# Fitting a nanobody to a helical face of a bacterial Fic family protein

How do you cover a surface where hydrophobic side chains sit among charged and polar ones? That is the problem on this mostly helical face of a bacterial Fic family protein, where burying a leucine can also mean stripping water from its polar neighbor. All complexes here are models, and all binding outcomes are predictions drawn from them.

Target: MREIIYITPEQAKVTHAKTIEYSGGGTLEELDFGRLQSVLYNIQNDDWYPTFVDKLTHLFFCTCQFHCFADGNKRLAITLSTLFLLQNGYLGIAQNFLARWK

Starting nanobody: QVQLQESGGGLVQAGGSLRLSCAASGSISGFFWMGWYRQAPGKQREFVAISVGEYPEYAGSVKGRFTISRDNAKNTVYLQMNSLEPEDTAVYYCNVWTFEGFYWGQGTQVTVSA

Predicted structure:
Amino acid sequence: MREIIYITPEQAKVTHAKTIEYSGGGTLEELDFGRLQSVLYNIQNDDWYPTFVDKLTHLFFCTCQFHCFADGNKRLAITLSTLFLLQNGYLGIAQNFLARWK
Amino acid sequence: QVQLQESGGGLVQAGGSLRLSCAASGSISGFFWMGWYRQAPGKQREFVAISVGEYPEYAGSVKGRFTISRDNAKNTVYLQMNSLEPEDTAVYYCNVWTFEGFYWGQGTQVTVSA
Repeated sequence: MREIIYITPEQAKVTHAKTIEYSGGGTLEELDFGRLQSVLYNIQNDDWYPTFVDKLTHLFFCTCQFHCFADGNKRLAITLSTLFLLQNGYLGIAQNFLARWK
Repeated sequence: QVQLQESGGGLVQAGGSLRLSCAASGSISGFFWMGWYRQAPGKQREFVAISVGEYPEYAGSVKGRFTISRDNAKNTVYLQMNSLEPEDTAVYYCNVWTFEGFYWGQGTQVTVSA
């Protein structure tokens, strides 16, 4: 099994900031960043999330639904999922994910 | 449209070092993610390193030996490769992605002899 390369909380924060900048502004306000931090930690647990797809699905769903930031959560979910895919070698799938932005 | 120009590949003895460069040009509005991938003969293209803003991440096989860095004034990303091993032999590809798409260089060959 390949070693999975996980997204760090720092990467998630700067990715959110870029999402807001690209979208033409908005607020960087964090409503509950701890939820995202917990998701980033919890998906590393193979007993709870045994496959890469289980981990990716949970990351995407929670980032989209839990409103860790005031703005940009849906786009962030897509972008973090793209990053997770790219870091783990799923290049074609990552490109398809990112295309949903457009 | 983004164009990428890689350089710095070559032949090196095991234990040696190389520094790869990738200069990005074109309409680079807000690009943020720059990285390196490699493809050895008969293998799939694999992740090497990425810079997410100033926060790097590395494949486990290169961590501690390779360092990714960037020069935003020159729109250039670098990969410093130290303690090279024959297993590092591959074509190395620069990658830039933005919210508008993915852009790849043509690759630069790195060959590490025993």

Numbering is sequential along each chain, with no antibody scheme. Edits always refer to the binder, and each variant is built on and compared with the best design so far.

## G30S + F32T + V52I + F99Y

With these edits, the binder ends up with worse predicted binding. In CDR1, Ser30 loses glycine's backbone hydrogen bond to target Lys18, and Thr32 gives up packing on target Val14 and Lys18. Ile52 keeps valine's contacts, while CDR3's Tyr99 hydrogen-bonds to target Thr19 and Thr79. Those bonds may not repay the CDR1 losses.

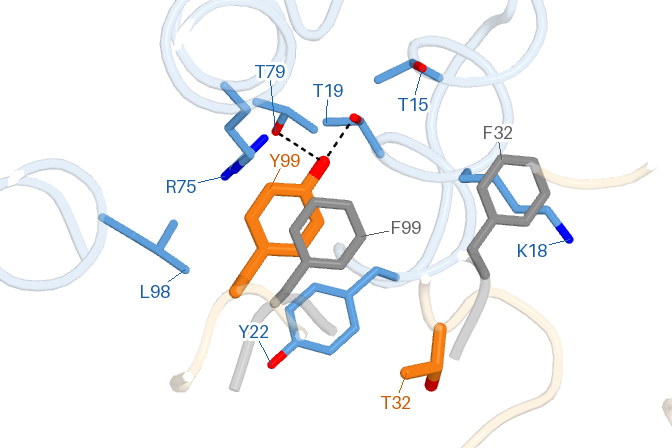
F99Y and F32T near target Lys18, Thr19 and Thr79, with old side chains gray, new ones orange and target residues blue. Dashes in these pictures mark polar contacts in a single prediction; some don't hold up in repeat predictions, and the text doesn't count them.

## W33G + V52L + F102L

Under this set, predicted binding is better. Gly33 gives up tryptophan's contact with target Thr79, which binder Phe32 picks up. CDR2's Leu52 adds target Val14, and CDR3's Leu102 keeps target Leu86, Ala94, Gln95 and Leu98, losing only Thr82. Removing bulk may let the loops settle. All three edits carry forward.

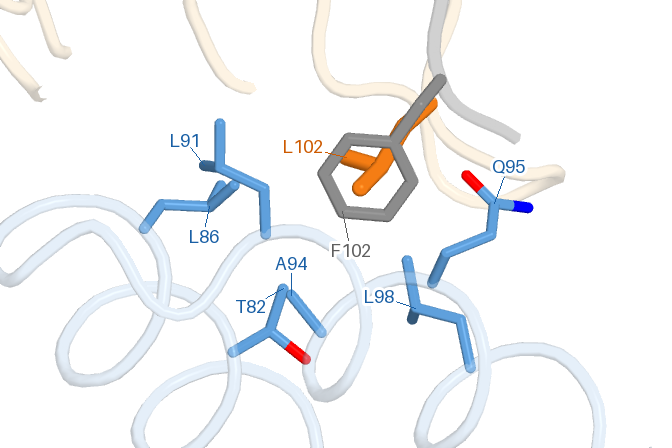
F102L beside target Leu86, Ala94, Gln95 and Leu98.

## F31V + I50N + L102W

The predicted effect is detrimental. Val31 gains backbone hydrogen bonds to target Lys18 and Tyr22, Asn50 swaps packing on target Gln87 for a hydrogen bond, and Trp102 additionally reaches target Leu91. These apparent gains don't explain the result, though binder Glu57 does lose target Gln87.

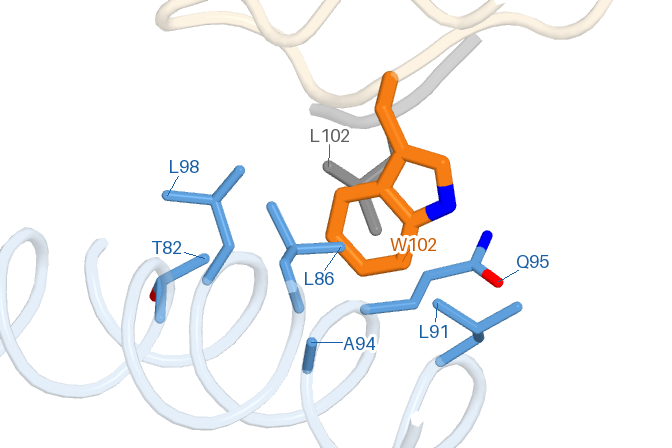
L102W beside target Leu86, Leu91 and Leu98.

## L52I + Y55L + W97F + G101D

Here the binder ends up binding better in the model. Ile52 retains only target Leu83, and CDR2's Leu55 covers target Glu10 and Gln11 where tyrosine covered Glu10 and Val14. In CDR3, Phe97 matches tryptophan's contacts with target Thr79, Thr82, Leu83 and Leu86, while Asp101 adds a hydrogen bond to target Gln95. No single edit can take the credit, and all four are kept.

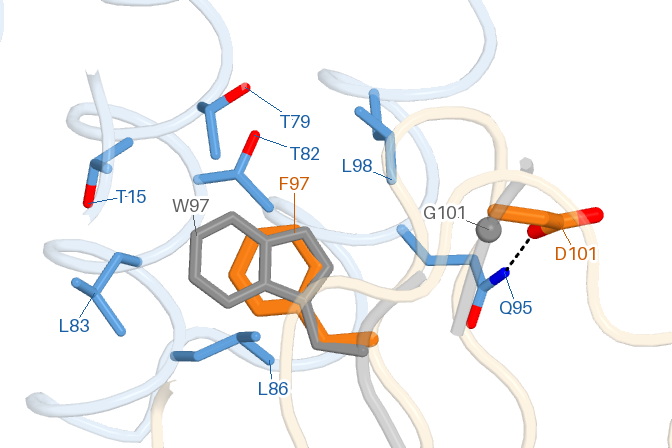
W97F and G101D with target Thr79, Leu83, Leu86 and Gln95.

## F31I

Under F31I, predicted binding improves, and the edit stays. Both side chains only graze target Lys18, so contacts offer no explanation. An effect on CDR1's shape is one possibility.

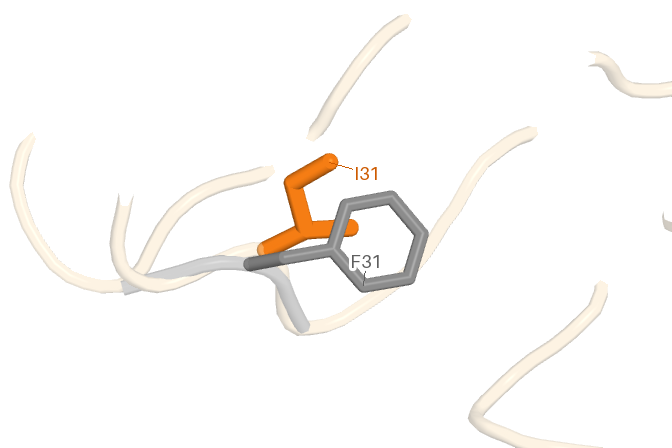
F31I, with no target residue close enough to draw.

## L55R

The predicted effect of L55R is strongly detrimental. In the current model, Leu55 packs against target Glu10, Gln11 and Val14. Arginine keeps only Glu10 and forms no salt bridge with it. Nonpolar coverage probably matters more here than an opposite charge.

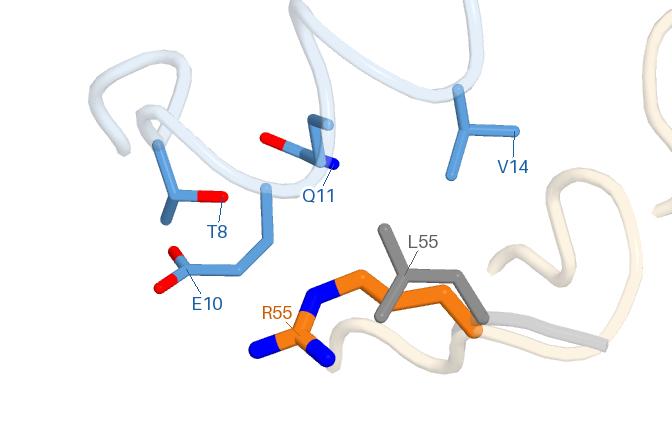
L55R near target Glu10, Gln11 and Val14.

## G33S + G53D + D101M

As for this trio, predicted binding ends up about where it was. Ser33, like glycine, makes no lasting contact. Asp53 gains a salt bridge to target Lys18, while Met101 loses aspartate's hydrogen bond to target Gln95 and salt bridge to target Lys102. The changes may cancel, or each may matter little. None is kept.

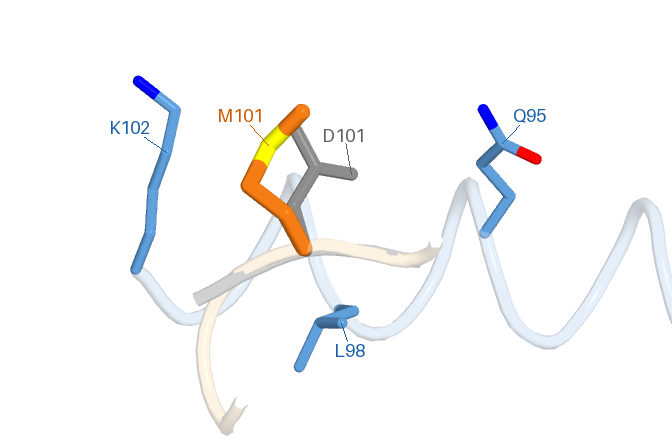
D101M near target Gln95, Leu98 and Lys102.

## F32L + L55R + E100D + L102N

Under these edits, predicted binding is far worse, and the pose shifts. Leu32 leaves target Thr15, Lys18 and Leu83 for Thr82 and Leu86, and Arg55 moves to target Ile5. Asp100 loses the salt bridge to target Arg75, and polar Asn102 keeps only target Gln95. Framework Tyr37 and Arg45 also come off target Leu91. L55R was already damaging alone, so the others' share is unclear.

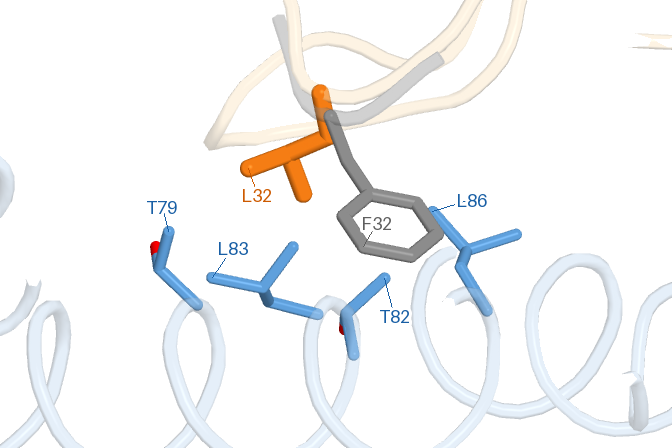
F32L near target Thr79, Thr82 and Leu86, with the old binder laid onto the new pose.

## Y58F + F99L + E100S + L102F

The modeled effect on binding is strongly unfavorable. Phe99 lay against target Lys18, Thr19, Tyr22, Arg75 and Thr79, but leucine holds only Tyr22 and Thr79. Ser100 loses glutamate's bonds to target Tyr22 and Arg75. Phe102 keeps the packing but drops a backbone hydrogen bond to target Gln95, and Phe58 merely brushes target Ile5. Losing the ring at 99 is a plausible contributor.

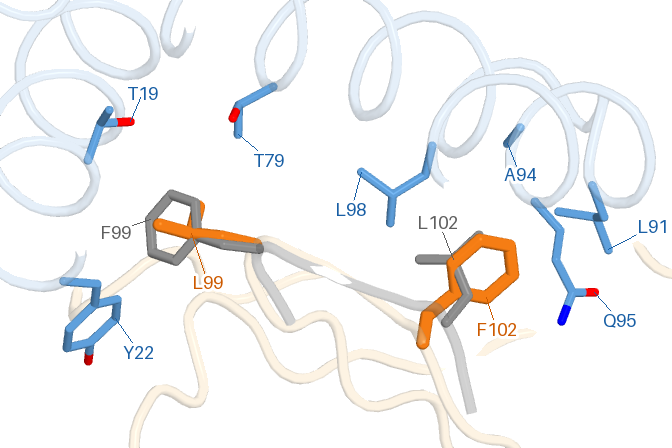
L102F and F99L with target Tyr22, Thr79, Gln95 and Leu98.

## I52D + E54G + L102I

The binder ends up with much worse predicted binding. Asp52 trades packing on target Leu83 for a backbone hydrogen bond to target Lys18. Position 54 has little contact either way, and Ile102 reproduces leucine's contacts. Binder Leu55 loses target Gln11 and Val14, and binder Arg70 approaches the like-charged target Lys18, which suggests CDR2 has rearranged.

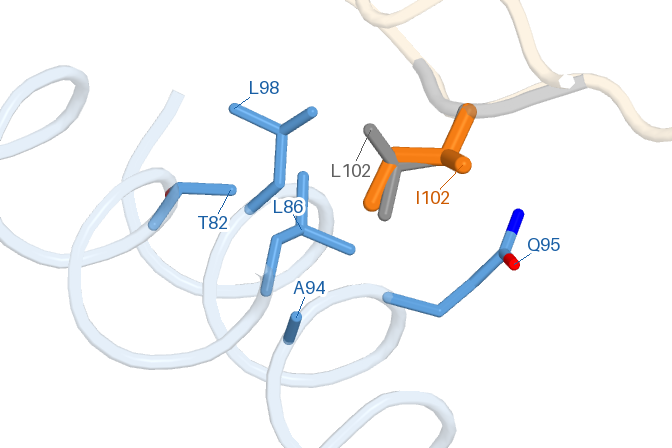
L102I among target Leu86, Ala94, Gln95 and Leu98.

## F97L

Under F97L, modeled binding is worse. Phenylalanine spans target Thr79, Thr82, Leu83, Leu86 and Leu98, whereas leucine reaches only Leu86. Hydrophobicity alone seems insufficient, since bridging this patch appears to take a broad ring.

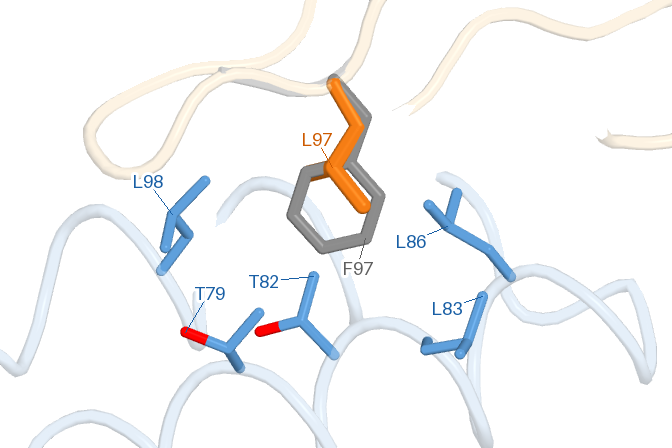
F97L facing target Thr79, Thr82, Leu83, Leu86 and Leu98.

## I52D

The predicted effect of I52D alone is neutral. Aspartate leaves target Leu83, packs on target Val14 and makes a backbone hydrogen bond to target Lys18. Binder Ile50 takes over Leu83, which may explain the tolerance. Ile52 stays.

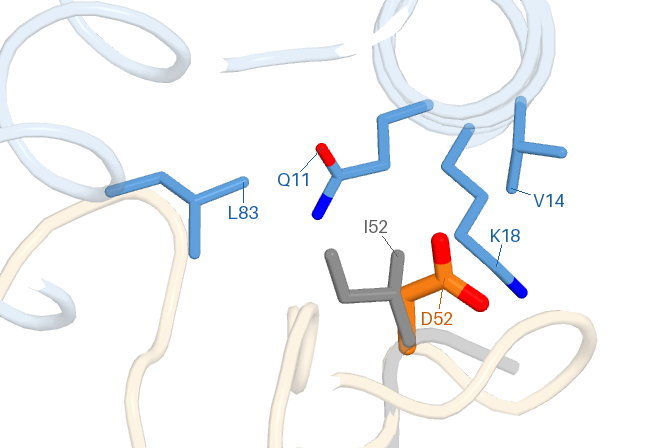
I52D near target Val14, Lys18 and Leu83.

## I50M + I52L + F99W + L102V

With this set, the binder is predicted to bind worse. Met50 packs on target Leu83, and Leu52 adds target Gln11 and Val14. Trp99 gains target Ser23 but leaves Lys18 and Thr79, and neighboring binder Glu100 loses target Tyr22. Val102 no longer reaches target Ala94 or Leu98. A poorer CDR3 fit may outweigh the CDR2 gains.

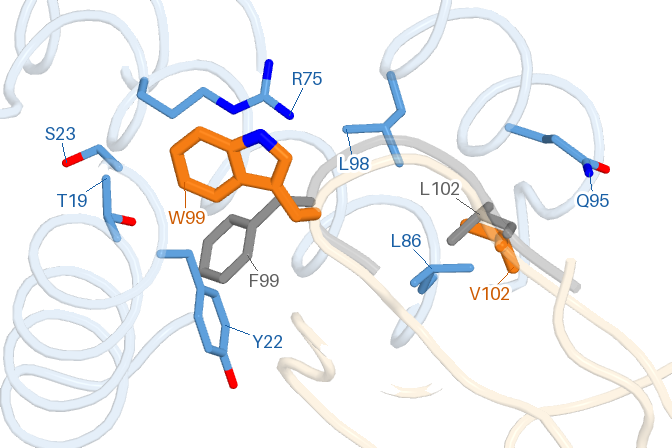
F99W and L102V with target Tyr22, Ser23, Arg75 and Leu86.

## L102I

Under L102I, predicted binding is essentially unaffected, and leucine stays. Isoleucine covers the same patch and keeps the backbone hydrogen bond to target Gln95. With I52D also neutral alone, the large drop for I52D + E54G + L102I likely reflects E54G or the combination.

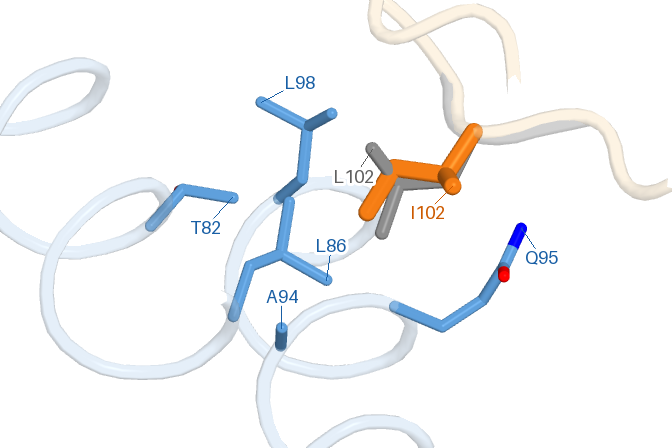
L102I beside target Leu86, Ala94, Gln95 and Leu98.

## E100L

The modeled effect of E100L is neutral, so it is not adopted. Leucine gives up the hydrogen bond to target Tyr22 and the salt bridge to target Arg75, leaving only glancing contacts. Those bonds may barely repay the cost of desolvating the glutamate.

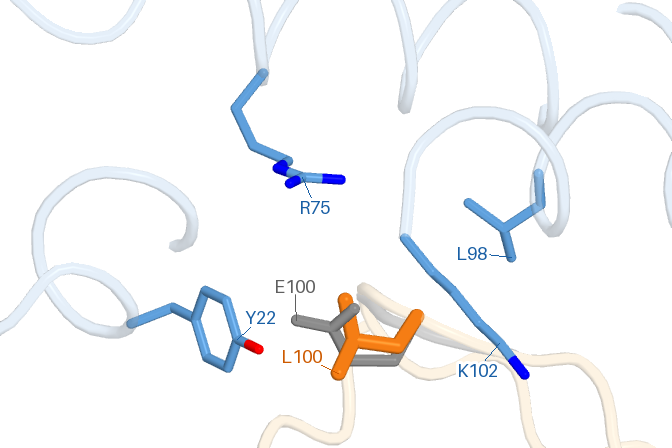
E100L near target Tyr22, Arg75 and Lys102.

## F32L + L55Y + D101G

Here predicted binding ends up far worse. Leu32 keeps target Thr15 and Lys18 but loses Thr79 and Leu83. Tyr55 loses target Gln11, and Gly101 gives up the bonds to target Gln95 and Lys102. Contact thins in all three loops, so the cost can't be assigned to one edit.

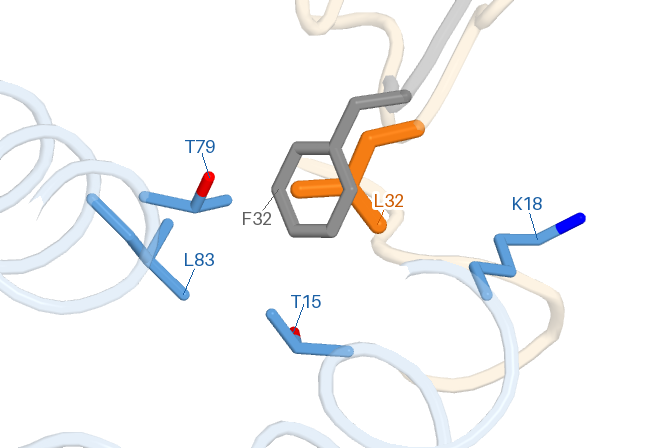
F32L facing target Thr15, Lys18, Thr79 and Leu83.

## F32L + I52V + E54G + E100D

Under these edits, predicted binding is worse. Leu32 again falls short of target Leu83, although Val52 still packs there. Asp100 preserves the bonds to target Tyr22 and Arg75, and position 54 stays out of contact. The smaller side chain at 32 or a more flexible CDR2 could be responsible.

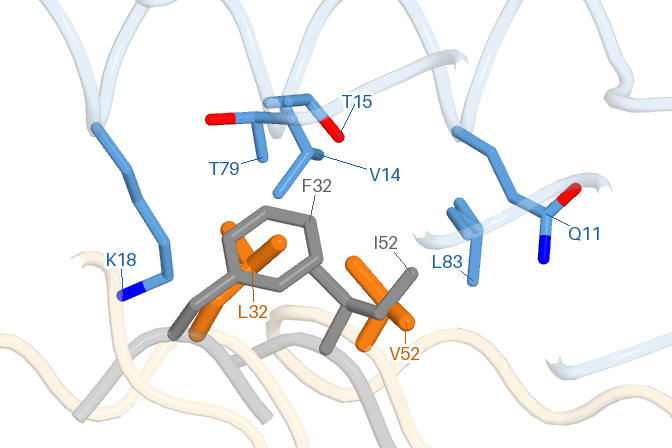
F32L and I52V near target Thr15, Lys18, Thr79 and Leu83.

## What this target wants from a binder

The best design overall carries F31I + W33G + V52I + Y55L + W97F + G101D + F102L. It is predicted to bind far better than the starting nanobody, and its interface is modeled with confidence.

Final nanobody: QVQLQESGGGLVQAGGSLRLSCAASGSISGIFGMGWYRQAPGKQREFVAISIGELPEYAGSVKGRFTISRDNAKNTVYLQMNSLEPEDTAVYYCNVFTFEDLYWGQGTQVTVSA

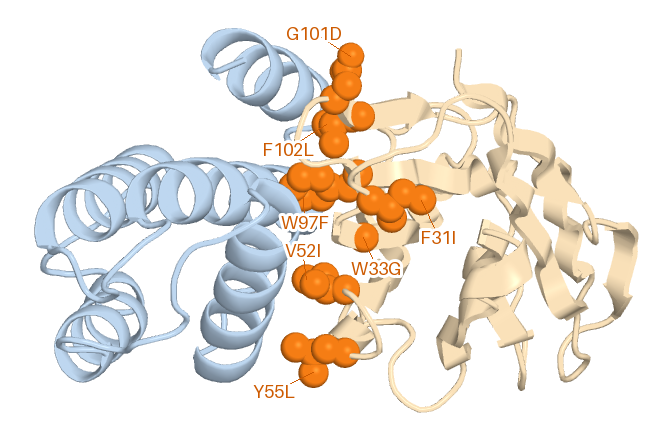
The whole final complex, with the target pale blue, the binder pale orange and side chains that differ from the start as orange spheres.

The predictions favor an aromatic ring at binder position 97, across target Thr79, Thr82, Leu83, Leu86 and Leu98. They also favor Phe32 against target Thr15, Lys18, Thr79 and Leu83, and Phe99 against target Thr19, Tyr22 and Arg75. Every variant replacing either of those two fares worse, though always with other edits present.

Medium aliphatic side chains suit the flanks: Leu55 over target Glu10, Gln11 and Val14, and leucine or isoleucine at 102 against target Leu86, Ala94 and Leu98. Ile31 is preferred to phenylalanine for reasons the contacts don't show. Framework Tyr37, Arg45 and Trp104 cover target Leu91, while Phe47 meets target Ile5 and Gln87.

Binder positions 52 and 100 are more forgiving, and the charged contacts of Glu100 and Asp101 look replaceable. The models argue against arginine at 55, leucine at 97 and, less certainly, glycine at 54. Overall, they favor well-fitted nonpolar packing over extra hydrogen bonds or salt bridges.